Nanobody variants against a phage head closure protein

The nanobody covers a surface of the phage head closure protein made mostly of strands, with adjoining loops and part of a helix. Lysines and arginines are plentiful there, alongside patches of hydrophobic side chains.

Target sequence: MMPREVISFQRAETVRSDSGQRVKKWEPVPVLTNIPAERRKRKVSNDVTLNAKEEFIDLSITFWVRYDESITDNLRIIYNGQIYRILDIDRKFHDNSCLITCVKVND

Starting nanobody: QVQLQESGGGLVQPGGSLRLSCAASGFDFILWDMYWVRQAPEKGLEWVSTIEAFRGSTYYADSVKGRFTVSRDNAKNTLYLQMNSLKPEDAAQYYCAKESLSIQLSGPDYRGQGTQVTVSS

This is the structural model for those sequences.
């Protein structure tokens, strides 16, 4: 049996800080918390018309997960305690799955 | 090292316009939400605008909605603020800021020196 990864998704709620700044408060998405994922090899594309995503292809991870309607591109992923931004969601209708390409962000 | 350099400030009459720029380097600009904040003399920092990473949903303080437009040019690593219909209360030092992250919150981290906007008769 292949090892499976575990990922979680967060949704942003915009709130005001003490100084009145708009900041994002990230909340778990319950149905997308600690879900199984398979880490896949990064897609290699020679299409030079791709947006800024191509700049991050070497830094990206692709996860295969079951499709859920809650999976949207305004979420972020927590994987092994690290924050990843979603670059692309590629829904596969034939097996009701998604390939989610994301990139780790560091402070 | 993260570097943010604001420019484009100056003296303008009420009702006038200015365009601020923020040149960014030392980080992957497109990955980060970016912010404009301002500080008038003897006042605290006031949030002005946010533009999200990538294609950038925009958000504005009520005091500037309809008059200010934030934008980003990810190819040039540059953040802009177009300020129209300027009022005396808009006079302030304007700073751009890069998002700072945690598992629960993300918000601005202030890195630039700022650029002065003065509005007077």
């Amino acid at each position: 049996m292949m090892p499976r990864e575990v990922i979680s998704f967060q949704r942003a709620e915009t709130v005001r800080s003490d100084s009145g700044q708009r900041v994002k408060k990230w909340e778990p998405v319950p149905v997308l918390t600690n879900i199984p994922a398979e880490r896949r090899k990064r897609k290699v594309s020679n299409d030079v018309t791709l947006n800024a995503k191509e700049e991050f292809i070497d830094l990206s991870i692709t996860f295969w997960v079951r499709y859920d309607e809650s999976i949207t591109d305004n979420l972020r992923i927590i994987y092994n305690g690290q924050i990843y931004r979603i670059l692309d969601i590629d829904r596969k209708f034939h097996d009701n799955s998604c390939l989610i390409t994301c990139v780790k962000v560091n402070d | 090292q993260v570097q943010l350099q604001e420019s484009g400030g100056g003296l303008v009459q009420p009702g006038g316009s200015l365009r601020l720029s923020c040149a960014a380097s030392g980080f992957d600009f497109i990955l980060w939400d970016m912010y404009w904040v301002r500080q008038a003399p003897e006042k605290g920092l006031e949030w002005v605008s946010t533009i999200e990473a990538f294609r950038g949903s925009t958000y504005y303080a009520d005091s500037v909605k309809g008059r200010f437009t934030v934008s980003r040019d990810n190819a040039k690593n540059t953040l802009y603020l177009q300020m129209n219909s300027l009022k005396p209360e808009d006079a302030a030092q304007y700073y751009c800021a890069k998002e700072s992250l945690s598992i629960q919150l993300s918000g601005p981290d202030y890195r630039g020196q700022g650029t002065q906007v003065t509005v007077s008769s």

Numbering runs sequentially along each chain, with no antibody scheme. Binder CDR1 lies against target F56, V103 and V105, and CDR2 meets target R22, K24 and L87. CDR3 follows the target strand from K24 to W26 and reaches target R76 and I83. All structures and binding effects here are computed, and none is measured. Each step mutates the running best, initially the starting nanobody.

1. L105Y replaces a CDR3 leucine that rests against target K25. The variant's predicted affinity is higher than that of the start, and it becomes the running best. Tyrosine keeps the same partner, and its ring may cover the lysine's hydrocarbon stem better in this setting.

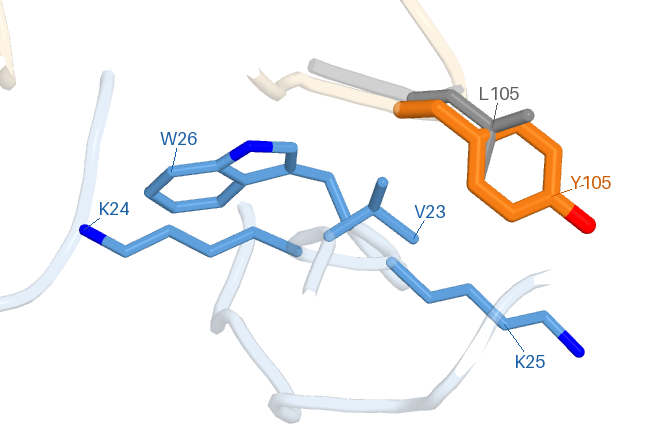
L105Y beside target V23, K24, K25 and W26, with the old side chain gray, the new one orange and target residues blue. Only one of the repeated predictions is pictured each time, with dashes for its possible hydrogen bonds; some don't hold up in repeat predictions, and the text doesn't count them.

2. Q104E+P108N changes a CDR3 glutamine whose backbone pairs with that of target W26 and a proline that touches target Q21. The mutations make the binder bind worse in prediction and are dropped. No reliable pose emerges. Losing proline may loosen the loop, but the two effects cannot be separated.

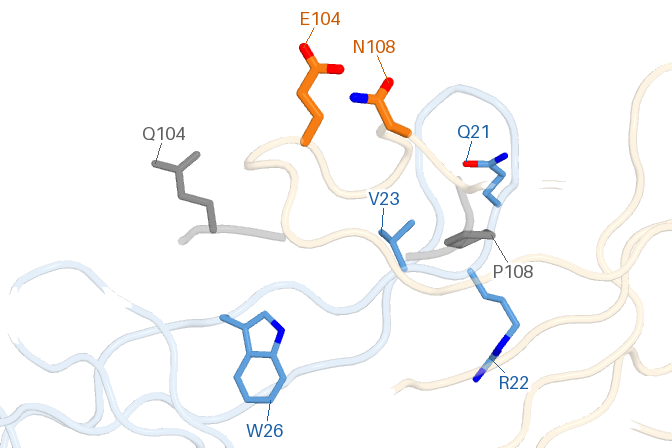
Q104E+P108N, overlaid on the earlier pose, near target Q21, R22, V23 and W26.

3. A53R lengthens a CDR2 alanine that only grazes target R85. The variant is expected to associate far less readily than the running best and is set aside. Its placement is uncertain. Crowding is a plausible cause, perhaps compounded by repulsion between the two arginines.

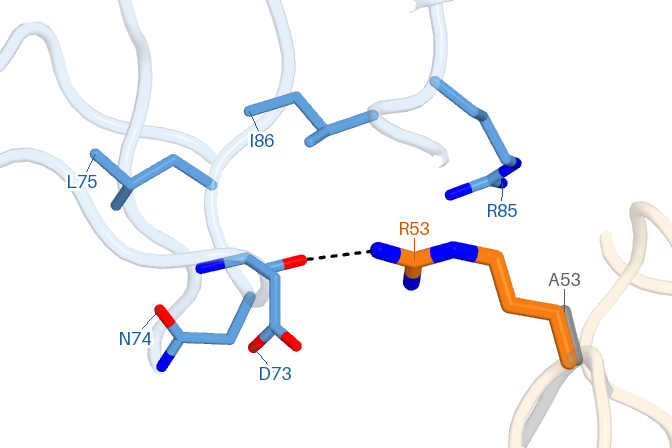
A53R among target D73, N74, L75, R85 and I86.

4. I30N+Y35D alters CDR1, where I30 leans on target F56 and Y35 skims target R22. Predicted binding goes down, and neither mutation is kept. The complex cannot be modelled with confidence. Asparagine may be a poor partner for the phenyl ring, though the aspartate could also be responsible.

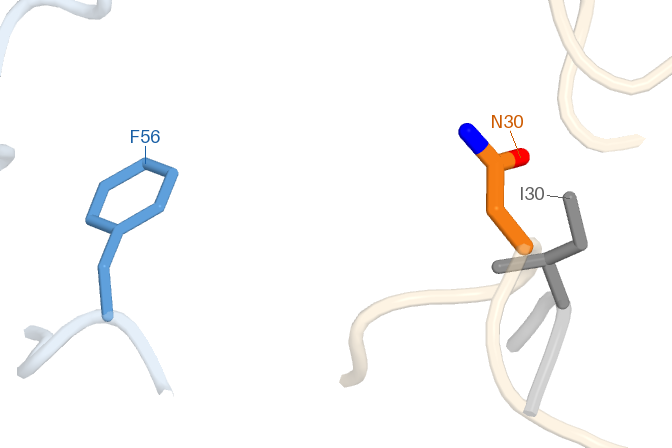
I30N beside target F56.

5. S102P+S106Y changes two CDR3 serines. The backbone of S102 hydrogen-bonds to target R76, while S106 bonds to target W26 and the backbone of target K24. Introduced together, they are a large setback for predicted binding and are discarded. No dependable pose results. Proline may distort the loop, or tyrosine may not fit where serine does.

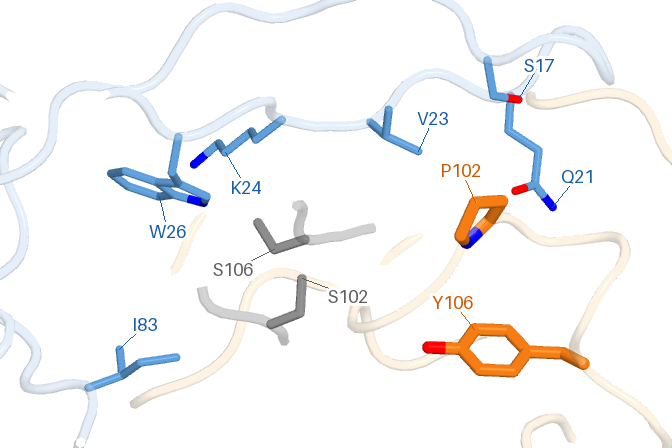
S102P+S106Y, overlaid on the earlier pose, near target Q21, K24, W26 and I83.

6. F54L+I103L replaces a CDR2 phenylalanine lying on target L87 and a CDR3 isoleucine that touches target I83 and makes backbone hydrogen bonds to target Q10 and R76. Computed affinity is far higher, making this the running best. L54 contacts target R85 and L87, while L103 keeps the old contacts and adds target I78. Binder R55 gains a salt bridge to target D73, and binder L31 and E99 recover their starting bonds to target R85. The leucines probably let both loops seat better, though this step cannot divide the credit.

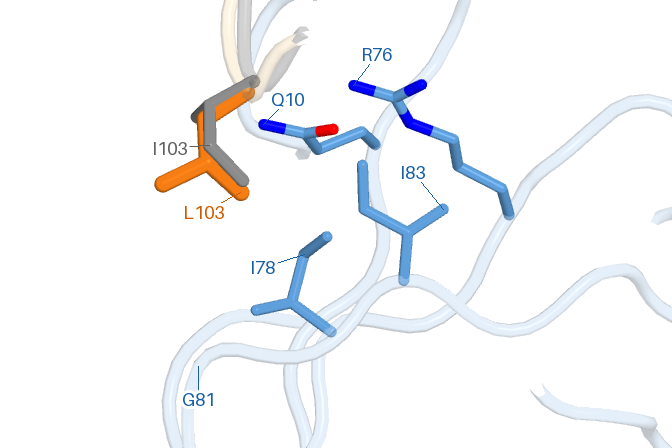
I103L among target Q10, R76, I78, G81 and I83.

7. R55G+Q104G removes the side chains of the arginine bridging to target D73 and the glutamine paired with target W26. This makes modelled binding far worse, so the running best stands. G104 keeps the backbone bond, but G55 has no lasting contact and binder P108 leaves target Q21. Both the lost salt bridge and glycine's flexibility may contribute.

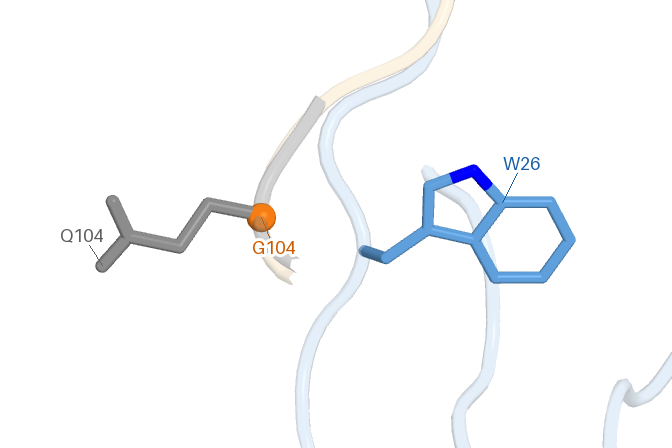
Q104G beside target W26.

8. W32Y+Y105L shrinks a CDR1 tryptophan spanning target V105, N106 and D107, and restores leucine where tyrosine touches target K25. The variant is predicted to associate more readily and becomes the running best. Y32 touches only target V105, L105 stays on target K25, and binder L101 loses target I83. These reduced contacts do not explain the gain.

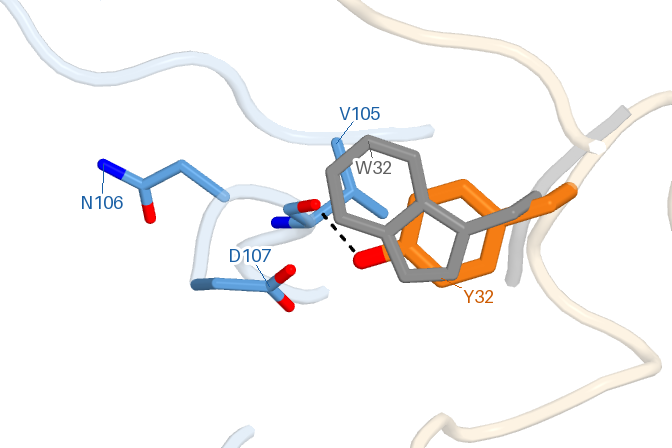
W32Y beside target V105, N106 and D107.

9. L54F returns phenylalanine to the site where leucine contacts target R85 and L87. Computed binding goes down, so L54 stays. The ring keeps both partners and binder W47 gains target Q21, but the salt bridge from binder R55 to target D73 disappears. Leucine therefore helps in its own right, possibly by leaving its neighbor room to form that bridge.

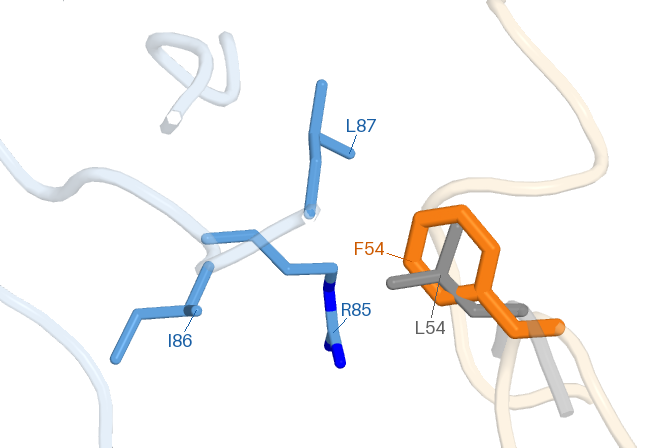
L54F beside target R85, I86 and L87.

10. L101Y+L105W enlarges two CDR3 leucines that touch target V105 and K25, respectively. In this binder, the pair is a large predicted setback and is not kept. Y101 adds hydrogen bonds to target R85 and D107, and W105 spreads onto target V15 and V23. However, binder Y32 loses target V105 and binder A53 loses target R85. The larger rings may win their contacts by displacing others.

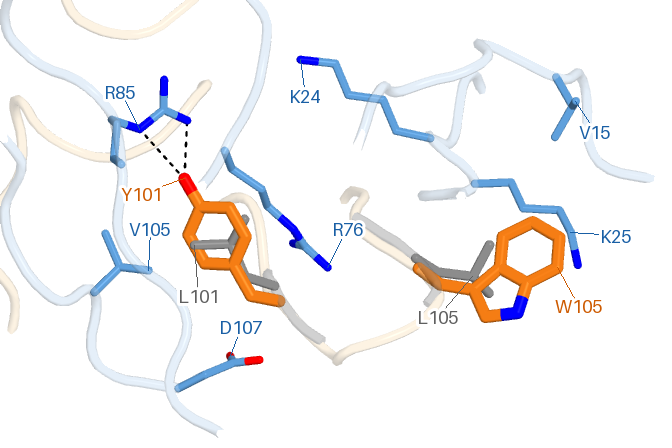
L101Y+L105W near target V15, K25, R85, V105 and D107.

11. Q104L+L105Y changes the glutamine paired with target W26 and the leucine on target K25. Predicted affinity is about the same, and the running best is retained. Both contacts persist. Binder position 104 bonds through its backbone, which may explain why leucine is tolerated.

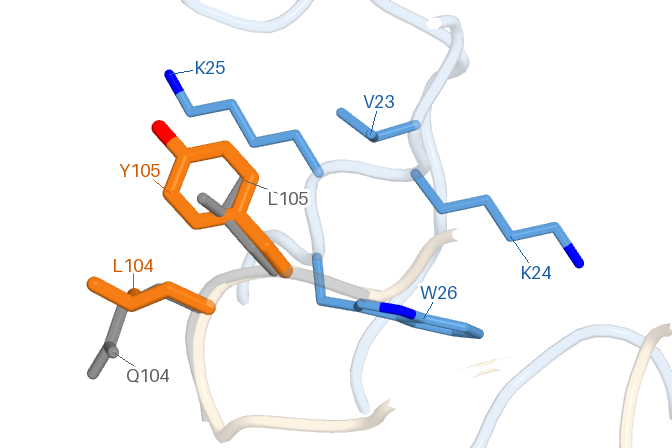
Q104L+L105Y along target V23, K24, K25 and W26.

12. Y35N+A53M replaces a tyrosine in marginal contact with target R22 and the alanine now nestled against target R85. The mutations worsen modelled binding and are dropped. N35 makes no stable contact, while M53 stays on target R85. Binder W47 and T50 gain target Q21 and R22, but binder D28 and L54 lose target F56 and R85, respectively. Methionine may crowd its neighbor, though its effect is not isolated.

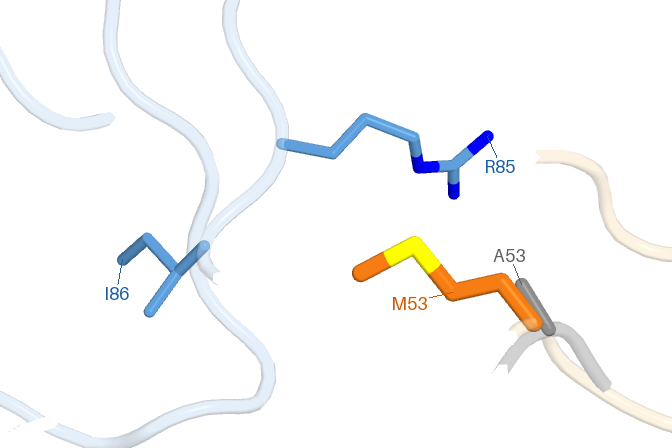
A53M beside target R85 and I86.

13. Y32W puts tryptophan back where tyrosine touches target V105. The variant is expected to associate less readily, so Y32 stays. W32 again reaches target N106 and D107, and binder L101 regains target I83. This single mutation supports crediting tyrosine in step 8, although the contacts do not reveal why it is preferred.

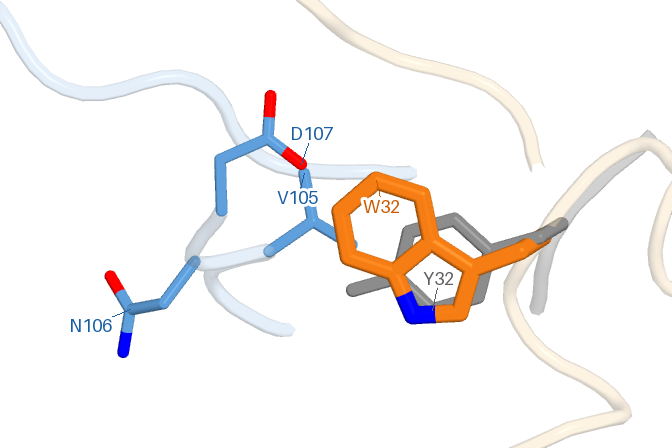
Y32W beside target V105, N106 and D107.

14. D28H+L105Y changes a CDR1 aspartate against target F56 and the leucine on target K25. Predicted binding roughly stays put, and neither mutation is carried forward. Both contacts remain, and H28 adds target L59. The benefit of Y105 in step 1 may depend on the surrounding sequence or be offset here.

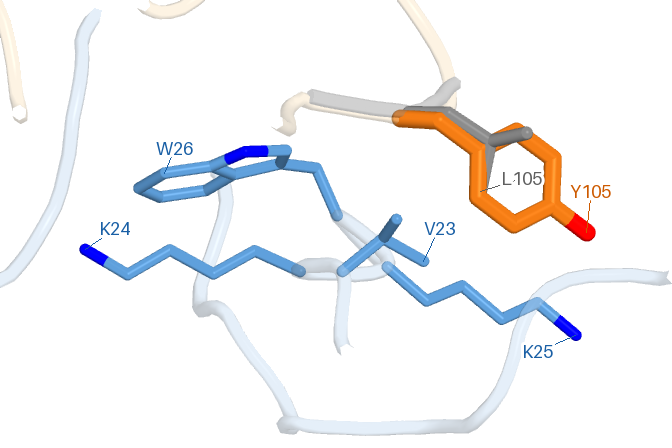
L105Y beside target V23, K24, K25 and W26.

15. A53L enlarges the alanine against target R85. Introduced alone, it is a large setback for computed binding, and alanine is retained. L53 touches target R85, but binder L54 no longer does. Since leucine is uncharged, bulk is the likeliest problem shared with arginine and methionine here.

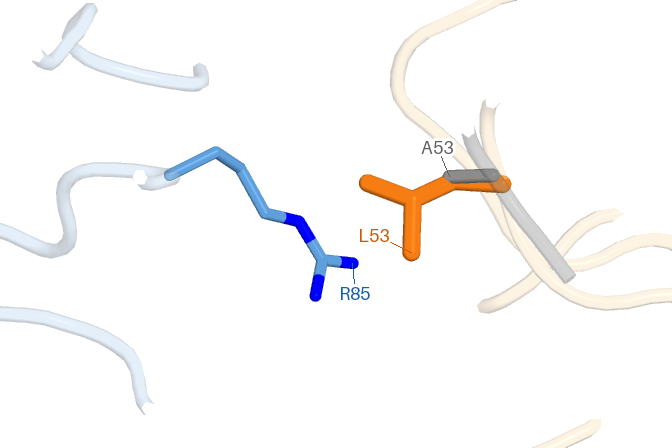
A53L beside target R85.

16. L31D+Q104F replaces the glutamine paired with target W26 and a CDR1 leucine that sits among target F56, V103 and V105, its backbone bonded to target R85. Predicted affinity is far lower, and the variant is discarded. It has no trustworthy pose. A charge in that hydrophobic patch is the likely cause, although F104 may contribute.

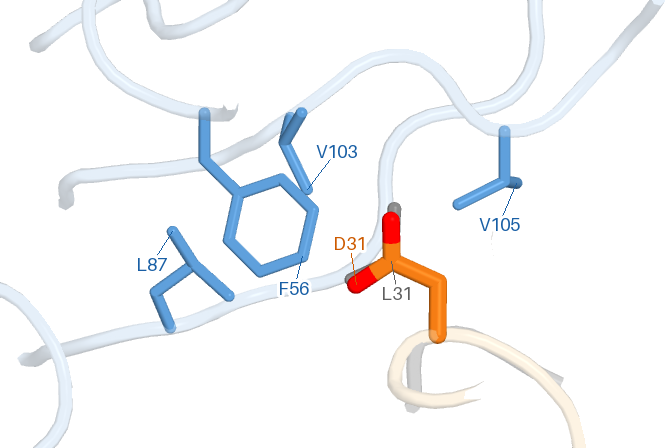
L31D, overlaid on the earlier pose, among target F56, L87, V103 and V105.

The best design overall comes from step 8. It differs from the start by W32Y+F54L+I103L and is predicted to bind far better, with a confidently modelled interface.

Final nanobody: QVQLQESGGGLVQPGGSLRLSCAASGFDFILYDMYWVRQAPEKGLEWVSTIEALRGSTYYADSVKGRFTVSRDNAKNTLYLQMNSLKPEDAAQYYCAKESLSLQLSGPDYRGQGTQVTVSS

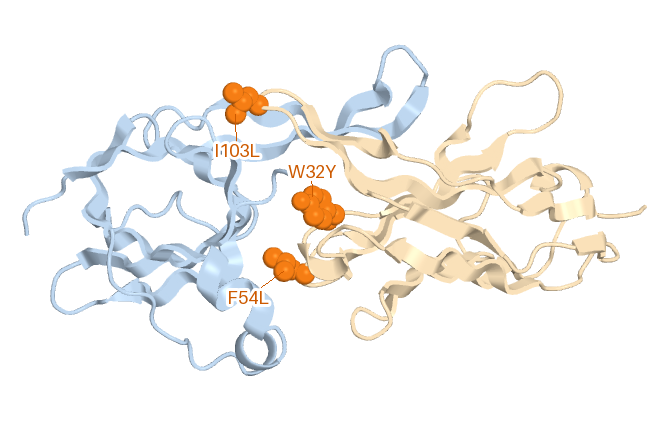
The final complex, with the target pale blue, the binder pale orange and the side chains of W32Y+F54L+I103L as orange spheres.

For this target, the predictions favor moderately sized hydrophobic side chains on the nonpolar patches: binder I30 and L31 around target F56, L54 against target L87 and R85, and L103 on target I78 and I83. Single mutations support leucine over phenylalanine at binder position 54 and tyrosine over tryptophan at 32. The evidence for 30, 31 and 103 comes only from pairs.

The favored design also matches the target's charges. Binder D33 and E52 pair with target K24, and binder E99 with target R85, though these are never varied. Binder R55 pairs with target D73. CDR3 holds on through backbone hydrogen bonds, from S102 and L103 to target R76 and from Q104 and S106 to target W26 and K24. Binder position 105 accepts leucine or tyrosine.

The predictions argue most clearly against enlarging binder A53. Paired mutations also caution against polar or charged residues at binder positions 30 and 31, glycine at 55 and 104, replacing the CDR3 serines or P108, and bulkier rings at 101 and 105 together. Extra contacts alone do not signal better predicted binding, especially when they cost existing ones.